A surface that mixes greasy side chains with charged ones sets a binder a chemical problem: water must be displaced from the hydrophobic groups without leaving buried charges unpaired. We meet such a surface on WfgD, a glucosyltransferase from Vibrionaceae, and approach it with a 64-residue helical minibinder. Nothing here is measured; all structures and binding effects are computational predictions.

Target sequence: MNNVTVSIIMPAYNSSRFIKDSILSVISQTYSNWELIIVNDHSTDDTENIVESFSSLDDRIKLLHNRDTSRGAYFARNLGLRNAKGRFICFLDSDDKWLPEKLERQLEIMISEGYSVCHAGYFRITESDKLINSVTVLEKVTYNEQLKSNRIPNLTGIYDSHKIPIIEQKNIGHEDYNMWLDILKESPSIGIQEPLAYYRVVDNSLSSNKLKAARWHYSILRSQKEIGLIRRGVYFGSYIYYALRKRF

Starting binder: MPKPMSARLERLAREYIARAGRKNPEETARAARAILAAARERGLSLDEVHDLLLATAREARRRR

The predicted pose of the binder on its target:
């Protein structure tokens, strides 16, 4: 098991506040055969200096720079993906962090039981690390389940690039959602119920983001060649239903 | 006045730096977790942990 490399993709833009915690959560993983590819996306704060200091300490940590005029998390993640050399591909945003056993637990089930995609539950925390709640996940997520709502937490999603080609993100409003939708066309994902990560809530707008999110979801459904107009309507209704349930 | 680093934290940092990379992966991970736990017990910030690791790495390079 330790002879299999995991590529961890971390986009970084003005992340000096939290990126030390995120990097340290990777360094302390019980599974140690990983590469952390951090893509600096035109940061103007101390982010680059922080990452350089870690890469000088640990050669598993690699810093890339987005030198293109195109910007955004999708572009940074794609640059990281093109440089990934590991068999397993996963993602960690620079304001989130993992529990120590995350990689070991997910790799164990994927390798021993032959799953190509895996996801897990997570905790939501405040900016000061106070627990808000835990989020449970479906035991199995299929393409059809993903069409209803985003079921794969990007920070716990992991897939086997030997079985599923590396899938880049598209420049759309729900890049993570669409990427996992494409991955799930190849194989369903097995879920681990125990939380394996912390999602940091840094949120200051609810109404305009919801309308924008709904428009992006609908455009993704319209792009799916596999479903007709009636099914698109049903899945969009499901998206609205599940979005409203998260408030309760 | 900067708070003196404990001998335990300095030892753990030296163990991490000596093992960083691929030769002793489980021991490297244990050292990293022990550093974070010890730092939390003493109320050290992540900035102070980061500085400790950098200082330890510089010292290790001078000894070679």
């Amino acid at each position: 098991m330790n002879n299999v490399t995991v590529s961890i993709i971390m986009p970084a833009y003005n992340s000096s506040r939290f990126i030390k915690d995120s990097i340290l959560s990777v360094i302390s993983q019980t599974y140690s055969n990983w590469e952390l590819i951090i893509v600096n996306d035109h940061s103007t704060d101390d982010t680059e200096n922080i990452v350089e200091s870690f890469s000088s300490l640990d050669d598993r940590i690699k810093l890339l720079h987005n030198r293109d005029t195109s910007r955004g998390a999708y572009f940074a993640r794609n640059l990281g993906l093109r440089n990934a050399k590991g068999r397993f591909i996963c993602f960690l945003d620079s304001d989130d962090k993992w529990l120590p056993e995350k990689l070991e637990r997910q790799l164990e089930i994927m390798i021993s039981e032959g799953y190509s995609v895996c996801h897990a539950g997570y905790f939501r925390i405040t900016e000061s690390d106070k627990l808000i709640n835990s989020v449970t996940v479906l035991e199995k997520v299929t393409y059809n389940e993903q069409l209803k709502s985003n079921r794969i937490p990007n920070l716990t999603g992991i897939y086997d690039s030997h079985k599923i080609p590396i899938i880049e993100q598209k420049n759309i409003g729900h890049e993570d959602y669409n990427m996992w939708l494409d991955i799930l066309k190849e194989s369903p994902s097995i879920g681990i119920q125990e939380p394996l990560a912390y999602y940091r809530v840094v949120d200051n707008s609810l109404s305009s983001n919801k309308l924008k999110a709904a428009r992006w979801h609908y455009s993704i459904l319209r792009s799916q060649k596999e479903i007709g107009l009636i099914r698109r309507g049903v899945y969009f209704g499901s998206y609205i239903y599940y979005a409203l349930r998260k408030r309760f | 006045m900067p708070k003196p680093m404990s001998a335990r934290l300095e030892r753990l940092a030296r163990e991490y730096i000596a093992r960083a990379g691929r030769k002793n992966p489980e021991e490297t991970a244990r050292a990293a977790r022990a550093i974070l736990a010890a730092a939390r017990e003493r109320g050290l910030s992540l900035d102070e942990v980061h500085d400790l690791l950098l200082a330890t790495a510089r010292e290790a390079r001078r000894r070679r």

Each round makes two mutations in the binder, always on the best design so far. The starting design has no reliably modelled position on the target.

## Round 1

We begin with p.Pro25Leu and p.Arg33Leu, both in helix 2, where neither original residue has a known contact. Predicted binding suffers. These added hydrophobic side chains yield no dependable complex, so contacts cannot explain the decline, and we keep the starting design.

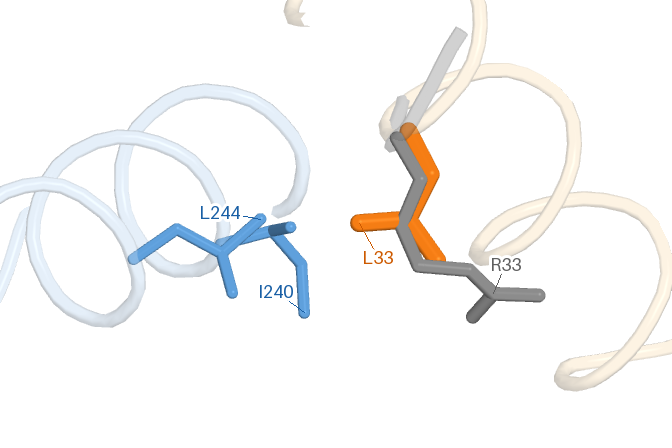
The p.Arg33Leu site with target Ile240 and Leu244, old binder overlaid on the new pose; close-ups show old side chains gray, new ones orange and target residues blue. The close-ups each come from a single predicted structure, whose polar contacts are dashed; the text goes by what most predictions agree on, which may be fewer bonds.

## Round 2

Next, p.Arg33Asn removes a charge from helix 2, and p.Asp47Glu lengthens an acid in helix 3, again with no established contacts. This binder should bind less avidly than the starting design. Its placement is also uncertain, and we discard it.

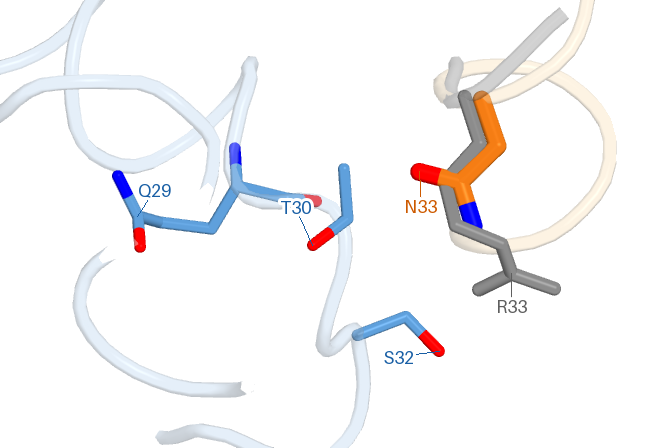
The p.Arg33Asn site with target Gln29, Thr30 and Ser32, old binder overlaid on the new pose.

## Round 3

Here p.Tyr16Ala strips a ring from helix 1, while p.Arg33His puts one in helix 2. Neither old residue has an assignable partner. In a word, the prediction is worse. No trustworthy interface emerges to tell us why, and the starting design stays.

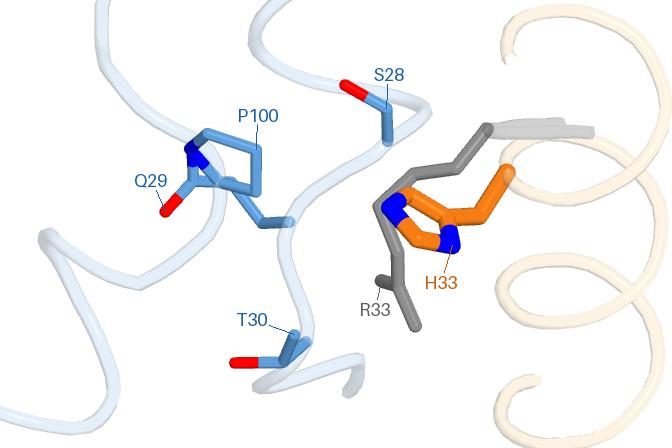
The p.Arg33His site with target Ser28, Gln29, Thr30 and Pro100.

## Round 4

The mutations p.Arg22Phe in helix 1 and p.Ala29Met in helix 2 add hydrophobic bulk at positions whose contacts are unknown. With them, predicted affinity falls. The binder still finds no convincing orientation, so the cause is unresolved and both are dropped.

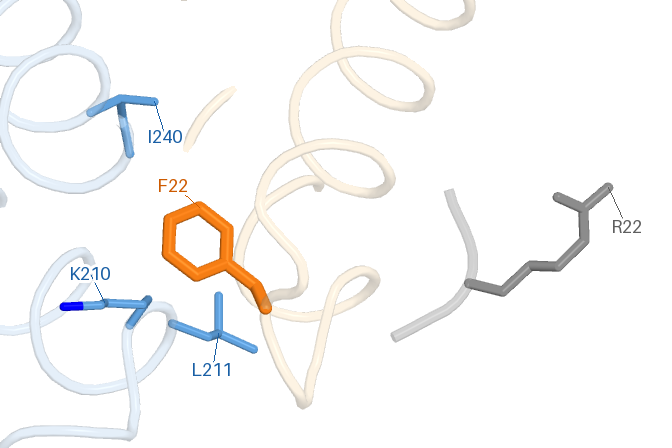
The p.Arg22Phe site with target Lys210, Leu211 and Ile240, old binder overlaid on the new pose.

## Round 5

Now p.Gly21Ala adds a methyl group to helix 1 and p.Ala29Gly removes one from helix 2, neither at a known contact. The pair is predicted to make the binder far superior to the starting design, and we carry both forward.

A well-defined complex appears. Binder Gly29 lightly brushes target Ile27 and Ser28, while binder Ala21 makes no lasting contact. Glycine may let helix 2 approach closely, and alanine, a good helix former, may steady helix 1. We cannot divide the credit.

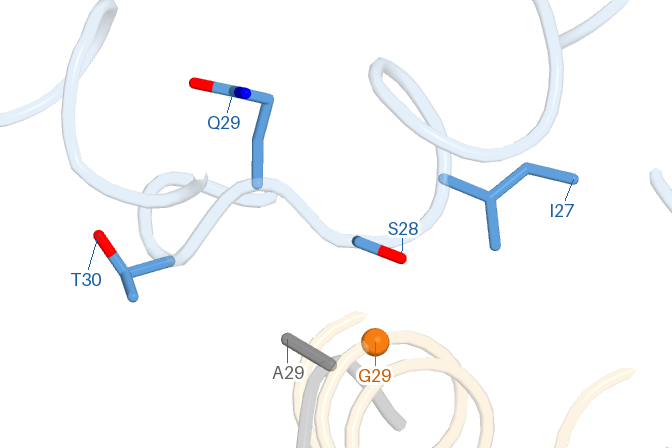
The p.Ala29Gly site with target Ile27, Ser28, Gln29 and Thr30.

## Round 6

Consider p.Gly29Trp with p.Leu54Asn. The glycine grazes target Ile27 and Ser28, and the helix 3 leucine grazes target Ser53. Relative to the best design so far, this variant probably binds far worse. The defined pose is lost, and we reject the pair. Tryptophan may not fit where glycine does, though a polar asparagine could also unsettle helix 3.

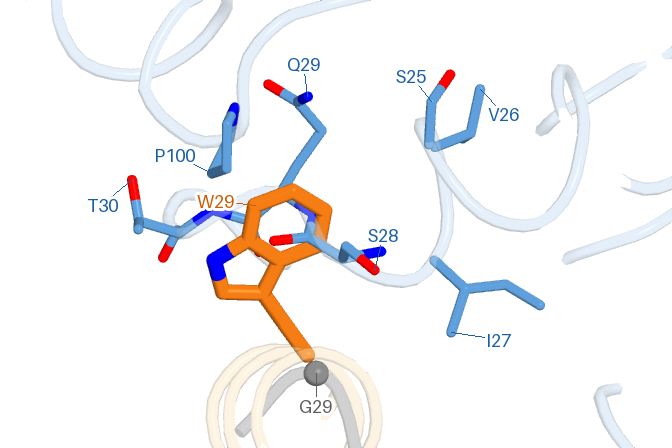
The p.Gly29Trp site with target Ile27, Ser28, Gln29 and neighbours, variant overlaid on the earlier pose.

## Round 7

In helix 1, p.Ala20Tyr enlarges a residue just touching target Leu57; in helix 3, p.Leu46Asn replaces one resting against target Asp21. Predicted binding suffers heavily, so neither stays. No reliable placement survives. Crowding by tyrosine and the loss of leucine's packing are both plausible causes.

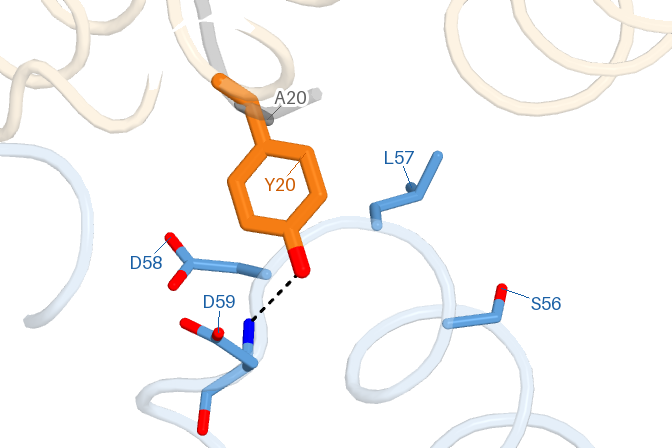
The p.Ala20Tyr site with target Ser56, Leu57, Asp58 and Asp59.

## Round 8

With p.Gly29Ala we restore the methyl beside target Ile27 and Ser28, while p.Ala37Arg changes a helix 2 residue with no regular target contact. This binder should bind far less avidly than the best design so far. The complex becomes uncertain again, and we keep glycine and alanine. Even a methyl may be too much at binder position 29, although the new arginine could share the blame.

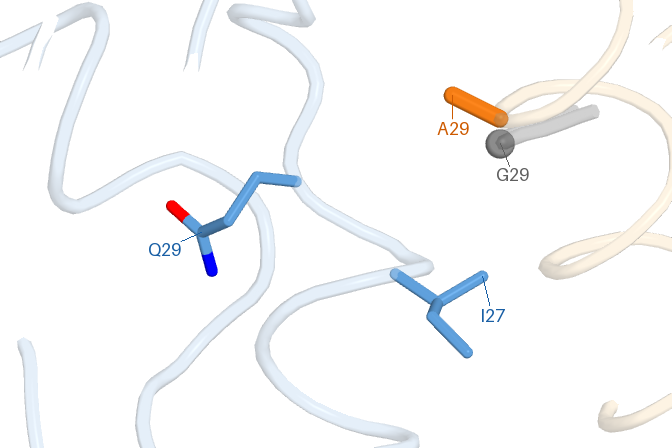
The p.Gly29Ala site with target Ile27 and Gln29.

## Round 9

The mutations p.Ala20Glu and p.Ala57Val, in helices 1 and 3, replace two alanines that each skim target Leu57. The prediction, in short, is much worse. The model no longer places the binder with confidence, and we drop both. Like the earlier tyrosine, glutamate may be too large at binder position 20; valine also adds bulk and suits helices less than alanine does.

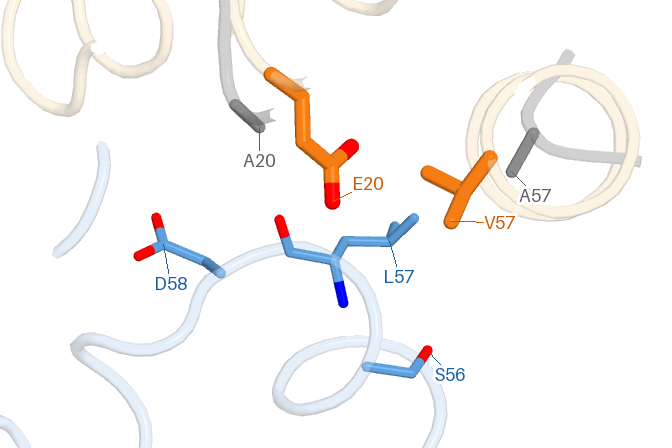
The p.Ala20Glu and p.Ala57Val sites with target Ser56, Leu57 and Asp58, variant overlaid on the earlier pose.

## Round 10

Two side chains shorten: p.Ile17Ala in helix 1, where isoleucine lies against target Leu57, and p.Glu26Asp in helix 2, where glutamate just reaches target Ser32. Predicted affinity falls sharply, and the pair is discarded.

Binder Asp26 gains a hydrogen bond to target Ser32. Binder Ala17 only grazes target Leu57, which binder Tyr16 now packs against. The likely lesson is that an exposed hydrogen bond, competing with water, need not repay lost hydrophobic burial.

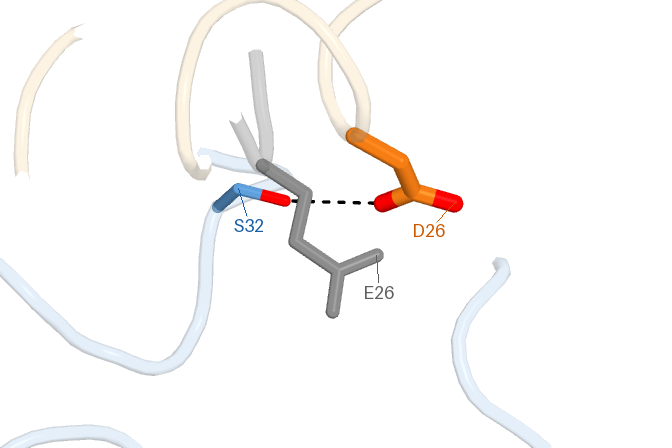
The p.Glu26Asp site with target Ser32.

## Round 11

Next come p.Tyr16Lys and p.Arg33Gln. The tyrosine covers target Ile27. The arginine hydrogen-bonds to the backbone of target Ser28 and Gln29 and lies against target Ser28, Thr30 and Pro100. The pair presumably leaves binding far inferior to that of the best design so far. No dependable pose remains, and neither is kept. Lysine is probably a poor cover for isoleucine, and glutamine lacks arginine's reach.

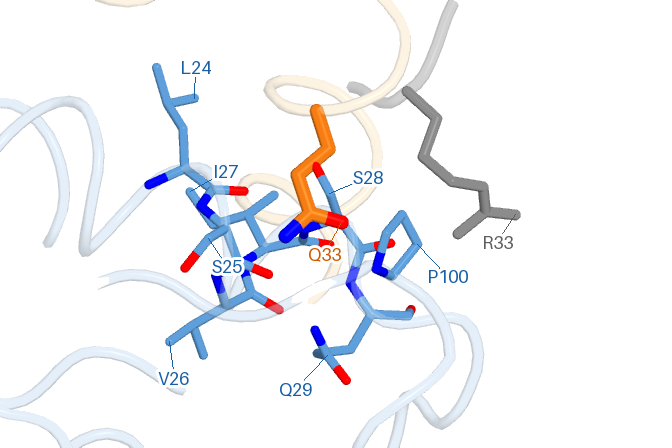
The p.Arg33Gln site with target Ser28, Gln29, Pro100 and neighbours, variant overlaid on the earlier pose.

## Round 12

Now p.Arg33Phe replaces that backbone-bonding arginine, and p.Asp47Asn neutralizes an aspartate salt-bridged to target Lys20. Relative to the best design so far, the variant probably binds much worse. Its position is unresolved, and we set it aside. Phenylalanine's ring cannot donate those hydrogen bonds, and asparagine cannot form a salt bridge. Every variant lacking Arg33 has fared worse, suggesting that its long, donor-rich side chain matters, though it is never changed alone.

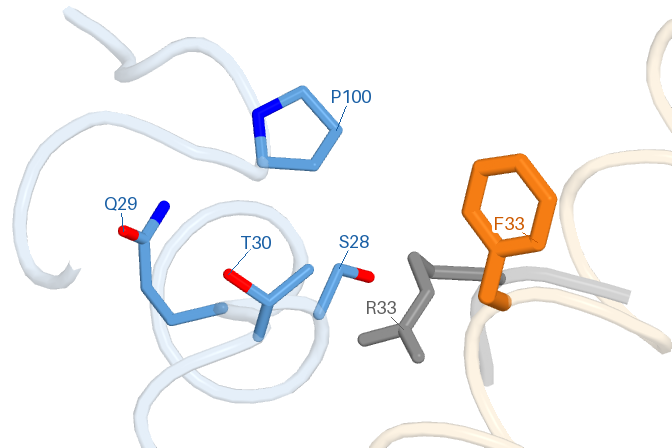
The p.Arg33Phe site with target Ser28, Gln29, Thr30 and Pro100, variant overlaid on the earlier pose.

## Round 13

Here p.Tyr16Phe removes the hydroxyl from the ring on target Ile27, and p.Arg42Glu reverses a helix 2 charge with no persistent target contact. Predicted binding improves, and both are carried forward.

Binder Phe16 still covers target Ile27, while Glu42 remains outside the interface. Keeping the ring, which alanine and lysine lack, may preserve packing while sparing the cost of dehydrating a hydroxyl. The contacts are essentially unchanged, however, and the charge reversal may contribute.

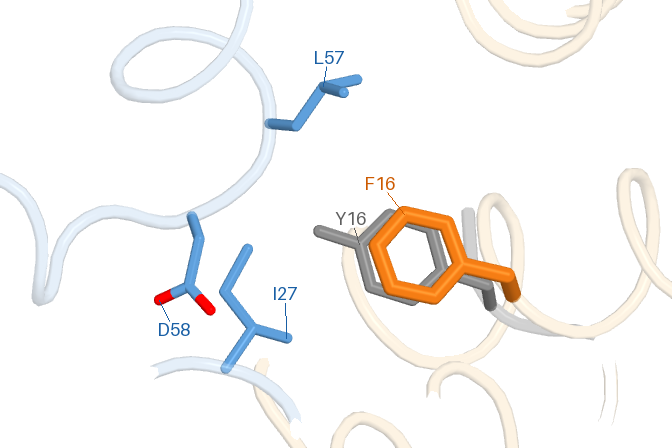
The p.Tyr16Phe site with target Ile27, Leu57 and Asp58.

## Round 14

The mutation p.Lys23Val replaces a loop lysine that lies against target Asp59 and forms a salt bridge with it; p.Glu26Leu replaces the glutamate near target Ser32. This binder should bind far less avidly than the best design so far. It loses its defined placement and is rejected. Hydrophobic side chains probably suit this polar edge poorly, since neither can pair with a charge or a hydroxyl.

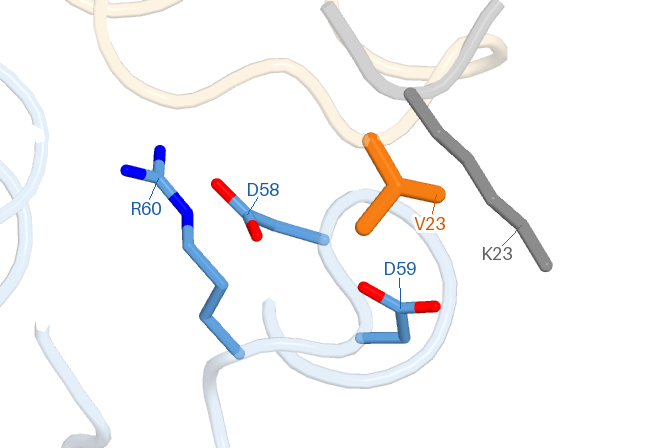
The p.Lys23Val site with target Asp58, Asp59 and Arg60, variant overlaid on the earlier pose.

## Round 15

Two leucines change: p.Leu44Val in a loop with no steady hold on the target, and p.Leu46Ile where helix 3 meets target Asp21. In a word, the prediction is better, and we keep both.

Binder Ile46 now packs against target Lys20, Asp21 and Leu24, while Val44 stays out of contact. Isoleucine's branching may fit this surface more fully while retaining the hydrophobicity that asparagine lacks. An indirect effect of valine remains possible.

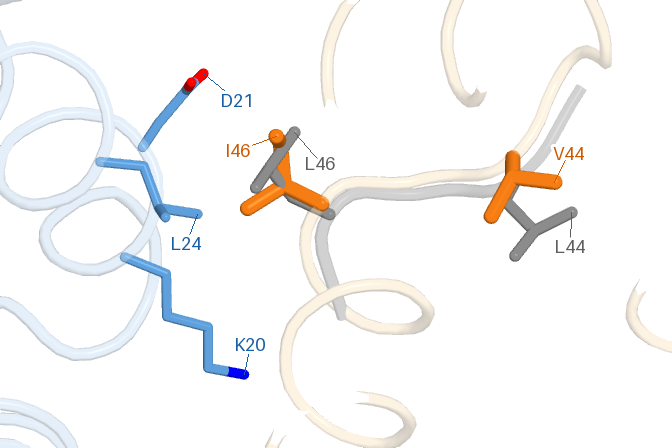
The p.Leu46Ile and p.Leu44Val sites with target Lys20, Asp21 and Leu24.

## Round 16

The mutation p.Ala32Arg enlarges a helix 2 residue resting on target Ser28. In helix 3, p.His50Tyr replaces a histidine that packs against target Lys20, Ile50 and Phe54 and hydrogen-bonds to target Ser53. With this pair, predicted affinity falls steeply, so neither is retained.

The binder adopts a different pose. Its Arg32 forms a salt bridge with target Asp58 but sits near the like charge of target Arg60, and its Tyr50 meets target Leu24, Ile27, Phe54 and Leu57. The larger side chains may displace the binder, gaining contacts that do not make up for the original fit.

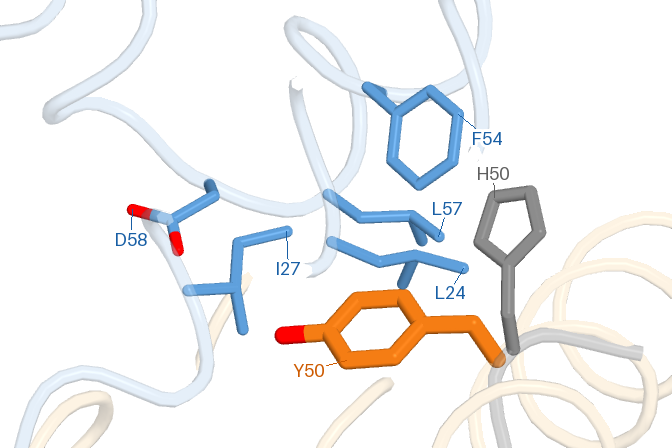
The p.His50Tyr site with target Leu24, Ile27, Phe54, Leu57 and Asp58, old binder overlaid on the new pose.

## What the target asks of a binder

The best design overall comes from round 15 and carries p.Tyr16Phe, p.Gly21Ala, p.Ala29Gly, p.Arg42Glu, p.Leu44Val and p.Leu46Ile. It has a confidently modelled interface and is predicted to bind far better than the starting design.

Final binder: MPKPMSARLERLAREFIARAARKNPEETGRAARAILAAAREEGVSIDEVHDLLLATAREARRRR

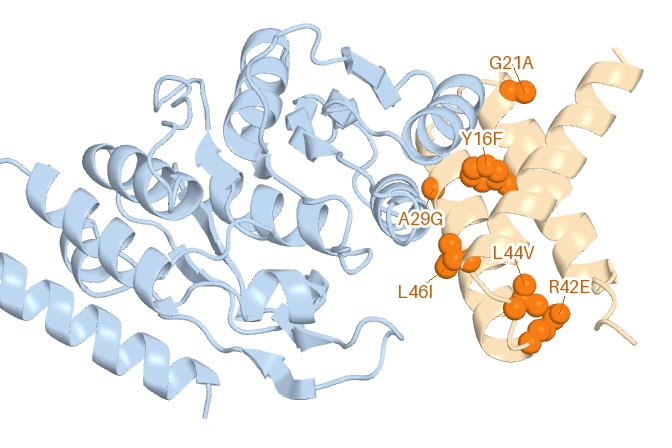
The final complex, target pale blue and binder pale orange, with side chains that differ from the start as orange spheres.

The predictions favor hydrophobic cover for the target's greasy patch: binder Phe16 on target Ile27, binder Ile17 on target Leu57, and binder Leu36 and Ile46 on target Leu24. Binder His50 combines packing on target Lys20, Ile50 and Phe54 with a hydrogen bond to target Ser53.

Around this patch, they favor matched polar partners. Binder Arg33 bonds to the backbone of target Ser28 and Gln29, binder Lys23 pairs with target Asp59, and binder Asp47 pairs with target Lys20. In the final model, binder Glu26 also hydrogen-bonds to target Asn2, and binder Pro25 rests on target Ser32 and Arg60.

Where the helices approach the target closely, the predictions favor small residues: glycine at binder position 29 and alanine at 20 and 32. Since the mutations come in pairs, each individual preference is an inference. Taken together, they advise against crowding these positions, shrinking the hydrophobic contacts or removing the paired charges.